The target was a mycobacterial MmpS family protein, possibly a single domain of it, and the binder was a nanobody.

Target sequence: MRDTFGVNGGAGSGEGNAGDTKPFHPKHITYEITGVPDGTVDANYRDENGQPHLVDGVPLPWSFTIVTTLPSMSANIVAQGSTTVHALRCRVIVDGEVRDDRNSSEYQPFIYCLVKSV

Starting nanobody sequence: QVQLQESGGGLVQAGGSLRLSCAASGHISSLRNMGWFRQAPGKEREFVGAITVGGDYTSYADSVKDRFTISRDNAKNTVYLEMNNLKPEDTAVYYCAAGFLVSRRLVVEQIYAYWGQGTQVTVSS

Computed backbone of the complex, before any changes:
């Protein structure tokens, strides 16, 4: 069950053991960002606990994979290229399936990819 | 890494005024913009207004232009929404939002990485 981000500290099913509850199978979520030309990117992605996590000035192309056991999670990334970058592409890949794939071009472009529930 | 806490919501008579506050804490040096969105029951969340952290640019939704003012206290890392001449249609949950992008396209909801839990504003006739 997907909860609204930032609202629920405890509304989802807990990781706490409820007796007979079987662990949820892990999902692999990969965030990818590429740029034209290569440069750097500042990016904020949802981590394995559904919390925003910022990385600053990382080289393009950039890719990062999290493993989450949350039963329904938003997998979002927002990013902005350095001043030399003309275009960005982002992808969110869940268990090998591309779930969002977007392009943006503008001076110092920003981009976002969103999967509402993995 | 960044926490946002709204305050100042409540019940107010039509024509009245209210001041909302949003305090940012945590890794606040990365923030470049802060703003307000609102959501009335049964409606999509909509842009209210936003300000760049440097204070050099503000943007407002047409429906609140000339009635609402956004300001920022850099020393307290707090953004304010002063709401004047309130109308029943302003009734909503008001959310503070913050982002790290260098952009003046402040109306774009997806640029905001951090969100508060919201504060209720109710305007009665």
């Amino acid at each position: 069950m997907r909860d609204t981000f930032g609202v629920n500290g405890g509304a989802g099913s807990g990781e706490g053991n409820a007796g007979d509850t079987k662990p949820f199978h892990p999902k692999h979520i990969t965030y990818e960002i590429t740029g034209v030309p290569d440069g750097t990117v500042d990016a904020n992605y949802r981590d394995e606990n559904g919390q925003p996590h910022l990385v600053d000035g990382v080289p393009l192309p950039w890719s990062f994979t999290i493993v989450t056991t949350l039963p329904s999670m938003s997998a979002n990334i927002v990013a902005q290229g350095s001043t030399t970058v003309h275009a960005l592409r982002c992808r969110v890949i869940v268990d090998g399936e591309v779930r969002d794939d977007r392009n943006s071009s503008e001076y110092q472009p920003f981009i976002y990819c969103l999967v509402k529930s993995v | 890494q960044v926490q946002l806490q709204e305050s100042g919501g409540g019940l107010v008579q039509a024509g009245g005024s209210l001041r909302l506050s949003c305090a940012a804490s945590g890794h606040i040096s990365s923030l470049r913009n802060m703003g307000w969105f609102r959501q009335a029951p049964g409606k999509e969340r909509e842009f209210v207004g936003a300000i760049t952290v440097g204070g050099d640019y503000t943007s407002y939704a047409d429906s609140v232009k000339d009635r609402f003012t956004i300001s920022r206290d850099n020393a307290k890392n707090t953004v304010y929404l002063e709401m004047n001449n309130l109308k029943p249609e302003d009734t909503a949950v008001y959310y503070c939002a913050a982002g790290f992008l260098v952009s003046r396209r402040l109306v774009v909801e997806q640029i905001y990485a951090y969100w508060g839990q919201g504060t209720q504003v109710t305007v009665s006739s």

The site was a largely β-strand surface, which the nanobody engaged through CDR3. Binder F100 and L101 covered a patch including target N44, L54, V78 and F110, while binder R105 formed a salt bridge with target E106 in a loop. Numbering is sequential along each chain and follows no antibody scheme. All structures and binding changes were computed by a prediction model, not measured. Each variant was made from, and compared with, the best design so far, termed the incumbent.

## Variant 1

The Q110M+A113L variant's affinity was estimated to be lower than that of the starting design. Binder Q110 had rested against target Y112, and binder A113 against target N44. With both replaced by hydrophobic residues, the nanobody could not be placed reliably, leaving the cause unclear.

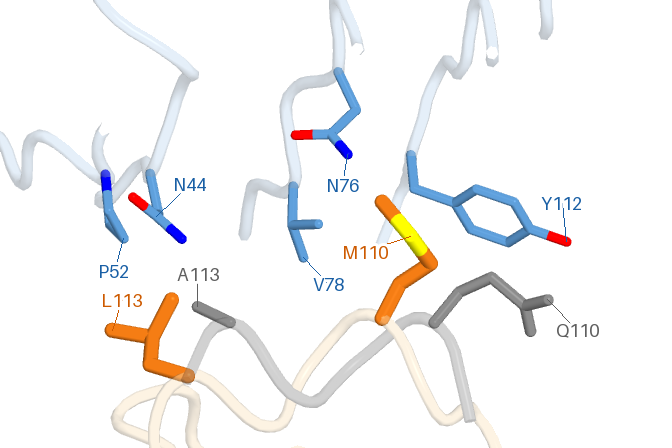
Q110M+A113L near target N44, P52 and Y112, with old side chains gray, new ones orange and target residues blue. The close-ups each come from a single predicted structure, whose polar contacts are dashed; the text follows the consensus of the predictions, so the two can differ.

## Variant 2

Binding after Y114T was predicted to be weaker. The tyrosine had hydrogen-bonded to target N44 and lain against P52. No dependable pose emerged, but threonine was probably too short to replace those contacts.

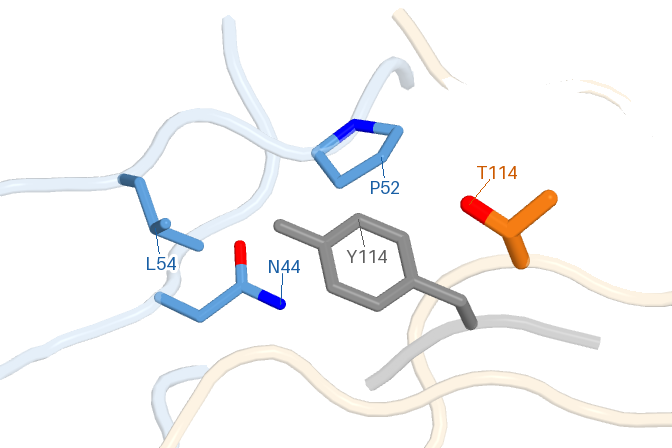
Y114T beside target N44, P52 and L54.

## Variant 3

Against the incumbent, L101F+Q110E won on predicted affinity and was carried forward. L101 had touched target V78, Q80 and F110. In a shifted pose, phenylalanine kept these and added D42, A43, N44, L54 and A79, while binder F100 gave up target D42, A43 and V78. Binder position 110 moved from target Y112 to L114. The broad ring plausibly suited the strand surface, although neither mutation was tested alone.

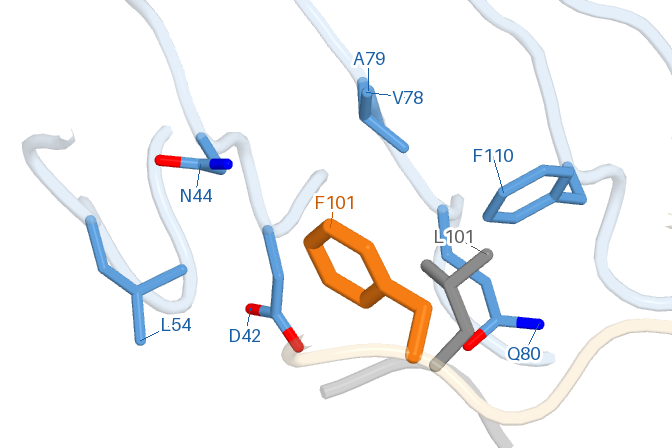
L101F among target D42, N44, V78, Q80 and F110.

## Variant 4

The R105H variant's affinity was estimated to exceed the incumbent's, and it took over. Like arginine in the shifted pose, histidine lay against target F110 and Y112, while binder R104 gained a salt bridge with target E106. The compact ring may have fitted this aromatic pair while letting its neighbor reach the acid.

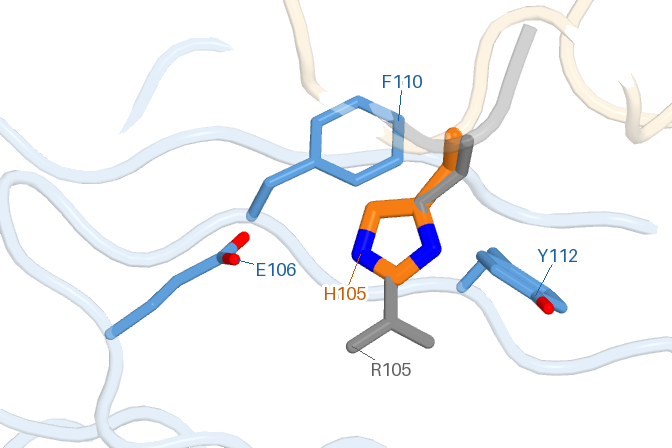
R105H with target E106, F110 and Y112.

## Variant 5

Binding after F101Y+I111V was predicted to be far weaker. Binder F101 had covered the central strands, and I111 had contacted target V78, F110 and Y112. Adding a hydroxyl to one and shortening the other left no credible complex, and this pair alone could not show which change mattered.

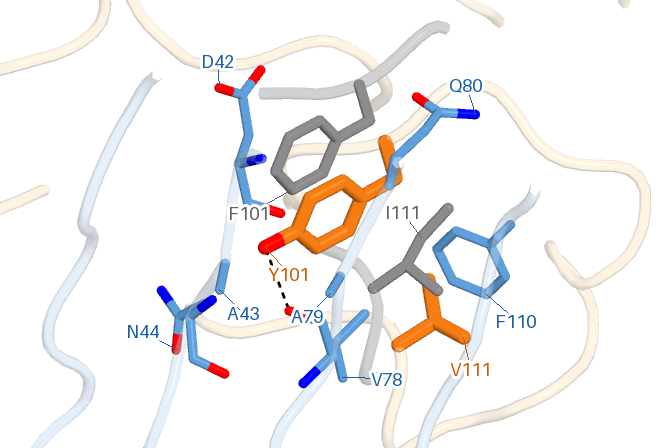
F101Y+I111V near target N44, V78, Q80 and F110.

## Variant 6

Against the incumbent, V102I+A113M lost on predicted affinity. Both binder positions kept their backbone hydrogen bonds, 102 to target Q80 and 113 to target R46. Methionine retained alanine's contact with target P52 and also lay against N44, Y45, R46 and N76. These added contacts did not explain the decline.

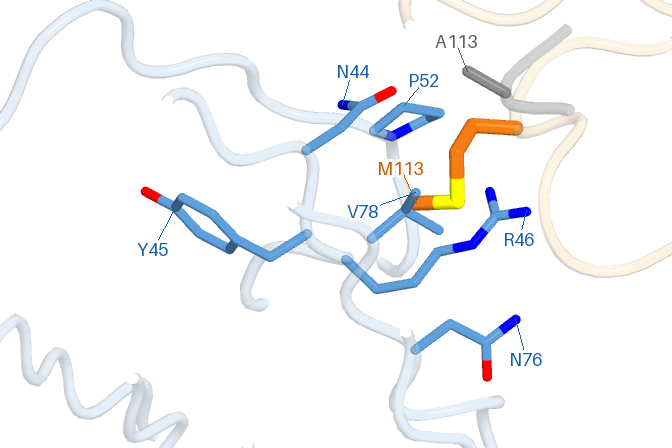
A113M among target N44, Y45, R46, P52 and N76.

## Variant 7

The F100H+I111M variant's affinity was estimated to be below the incumbent's. Histidine kept target L54 but lost N44, and methionine kept target F110 but lost V78 and Y112. The pose shifted, bringing binder E109 and E110 into salt bridges with target R46 and separating binder R104 from target E106. The new ion pairs apparently could not offset the reduced packing.

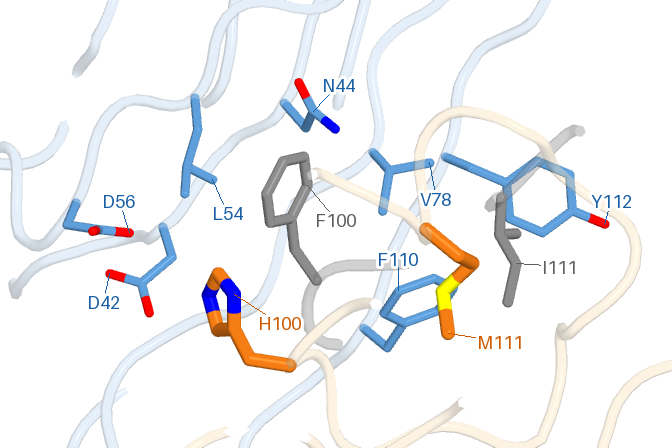
F100H+I111M near target N44, L54, V78, F110 and Y112.

## Variant 8

Binding after F100K+I111G was expected to be weaker. Lysine exchanged phenylalanine's contacts with target N44 and L54 for salt bridges with D42 and D56, while glycine only grazed target V78. In the altered pose, binder E110 paired with target R46 and binder R104 lost its bridge. Again, charge pairing seemed a poor substitute for nonpolar contact.

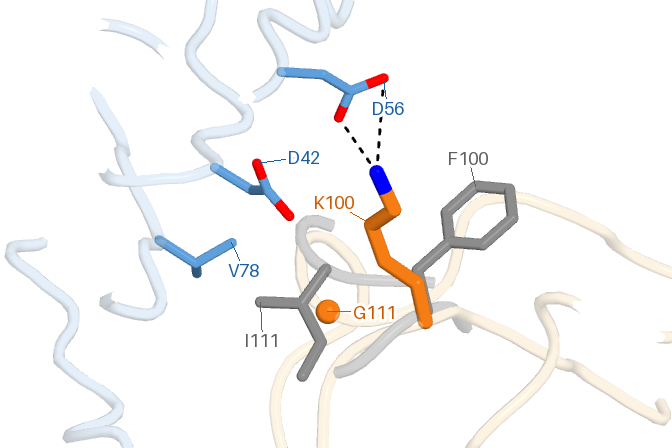
F100K+I111G with target D42, D56 and V78, the old binder superposed on the new pose.

## Variant 9

Against the incumbent, F100Q+Y114E lost heavily on predicted affinity. Glutamine left target L54 and scarcely reached N44, while glutamate gave up tyrosine's contact with target P52 and found no stable partner. Binder R104's bridge also disappeared. Replacing two rings with flexible polar chains probably uncovered nonpolar surface.

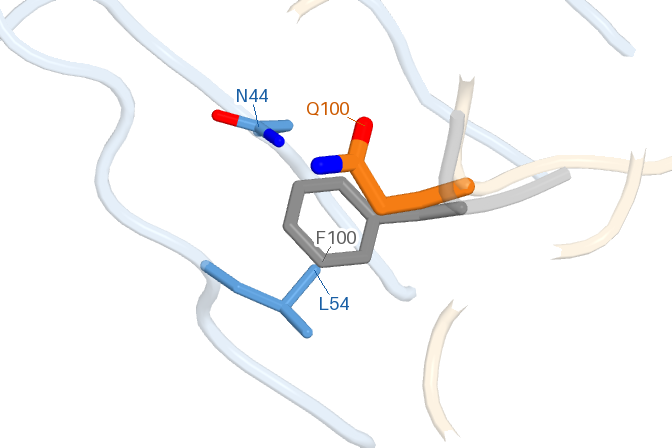
F100Q beside target N44 and L54.

## Variant 10

The S30R+Y112D variant's affinity was estimated to be far below the incumbent's. Binder S30, in CDR1, had only brushed target L54, as binder Y112 had target R46. No reliable pose remained once both were charged, which such marginal contacts did not explain.

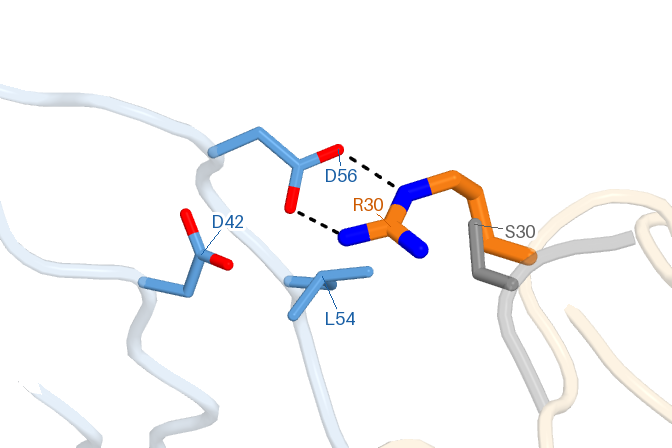
S30R near target D42, L54 and D56.

## Variant 11

Binding after F100M+I111L was predicted to be much weaker. Methionine preserved the contacts with target N44 and L54, and leucine kept target V78 and Y112 but lost F110. Binder R104 parted from target E106. These modest changes did not fully account for so large a drop.

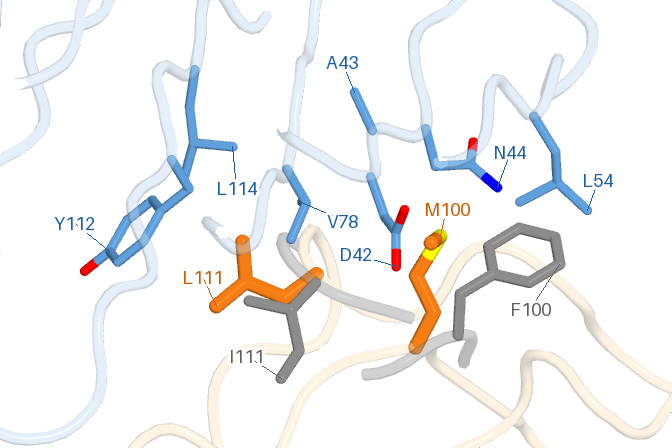
F100M+I111L with target N44, L54, V78 and Y112.

## Variant 12

Against the incumbent, A113W lost by a wide margin on predicted affinity. Alanine had sat against target P52, its backbone hydrogen-bonded to target R46. Tryptophan yielded no trustworthy pose, probably because its bulk prevented that close approach. The earlier leucine and methionine variants were consistent with limited room here.

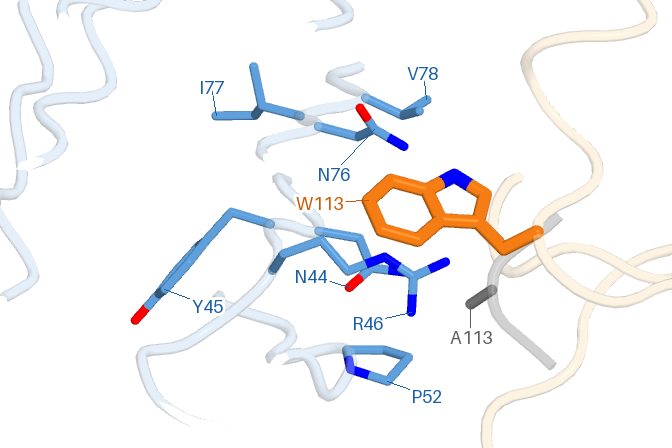
A113W among target N44, R46, P52 and N76.

## Variant 13

The F101Y variant's affinity was estimated to be far lower than the incumbent's. Phenylalanine had fitted among target D42, A43, N44, V78, A79, Q80 and F110, and one added hydroxyl left the complex without a convincing pose. The pocket may have offered that group neither space nor a hydrogen-bond partner. This mutation alone could explain the result for F101Y+I111V.

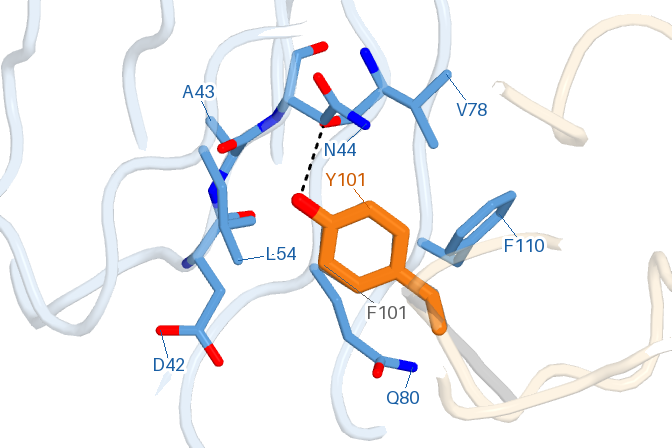
F101Y among target D42, N44, V78, Q80 and F110.

## Variant 14

Binding after N33L+I111L was predicted to be far stronger, and this variant became the incumbent. Binder position 33, in CDR1, made no lasting target contact before or after. L111 touched target V78, F110 and Y112, as isoleucine had, while binder V102 lost its hydrogen bond to target Q80 and binder V108 lost its packing against target Y112. The contacts did not explain the gain. L33 might have supported the CDR3 conformation, but I111L had also appeared in a much poorer variant, and neither mutation was isolated.

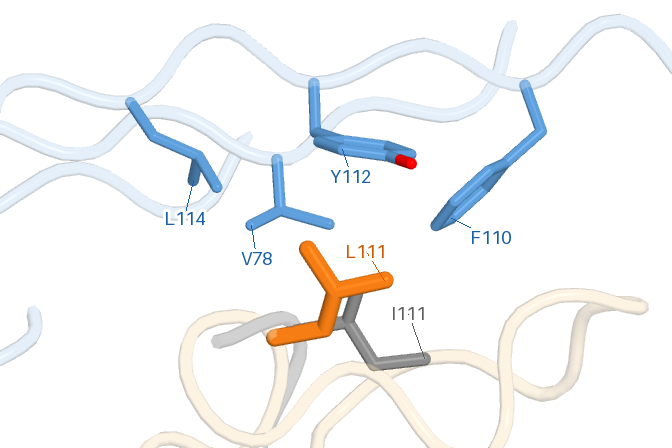
I111L with target V78, F110, Y112 and L114.

## Variant 15

Against the incumbent, F101D+V108L lost badly on predicted affinity. Binder V108 had only skimmed target Y112 and L114, whereas F101 had anchored the interface. The variant could not be positioned with confidence. Aspartate was the likelier cause, since it removed the ring and would put a negative charge near target D42.

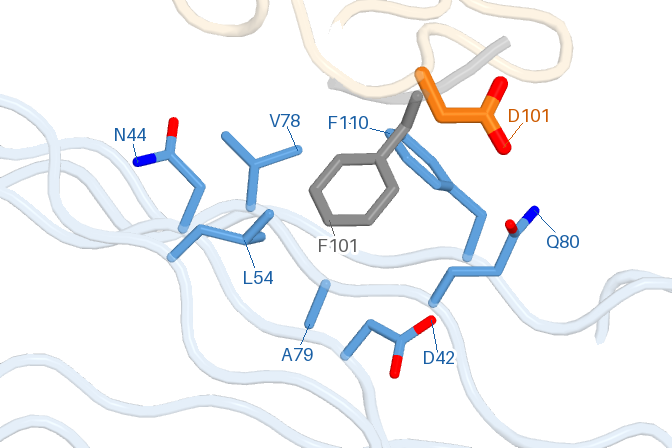
F101D near target D42, V78 and F110, the variant superposed on the earlier design's pose.

## Variant 16

The S103G+E110D variant's affinity was estimated to be well below the incumbent's. Serine had rested on target F110, which glycine hardly reached. Aspartate kept glutamate's contact with target L114 and added a salt bridge with K116. Lost packing or a more flexible loop may have outweighed that bridge, although the two effects were not separated.

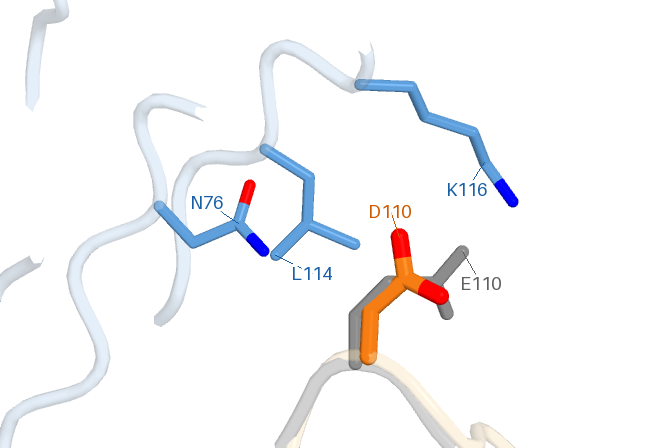
E110D with target N76, L114 and K116.

## The resulting design

The best design overall carried N33L+L101F+R105H+Q110E+I111L. It had a confidently modelled interface and was predicted to bind far more strongly than the starting nanobody.

Final sequence: QVQLQESGGGLVQAGGSLRLSCAASGHISSLRLMGWFRQAPGKEREFVGAITVGGDYTSYADSVKDRFTISRDNAKNTVYLEMNNLKPEDTAVYYCAAGFFVSRHLVVEELYAYWGQGTQVTVSS

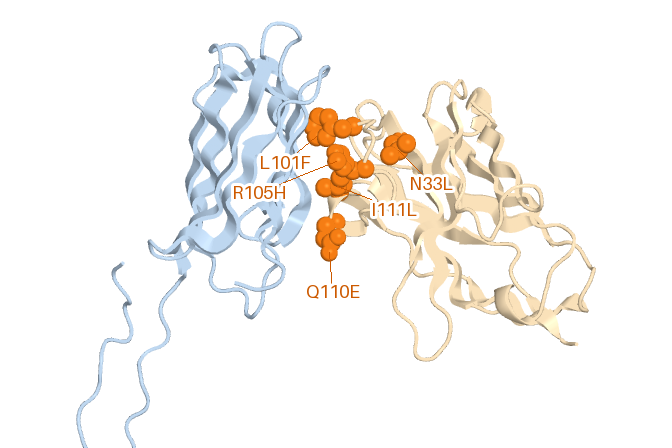
The final complex, with the target pale blue, the binder pale orange and side chains differing from the start as orange spheres.

The predictions favored a CDR3 that covered the target's strands with rings and nonpolar side chains. Phenylalanine was preferred at binder position 101, between target N44, V78 and F110, with F100 alongside on target N44 and L54. The target's F110 and Y112 were best met by binder L111 and H105, the latter also hydrogen-bonding to target E106. Binder S103 rested on target F110, and binder E110 on target L114. Near target P52, the predictions favored tyrosine at binder 114 and a small residue at 113, whose backbone bonded to target R46.

They disfavored a hydroxyl or charge at binder 101, bulk at 113, shortening of Y114, and new salt bridges gained at the expense of packing. Evidence from single mutations was limited to R105H, F101Y, A113W and Y114T, so the other preferences, including leucine at 33, remained tentative.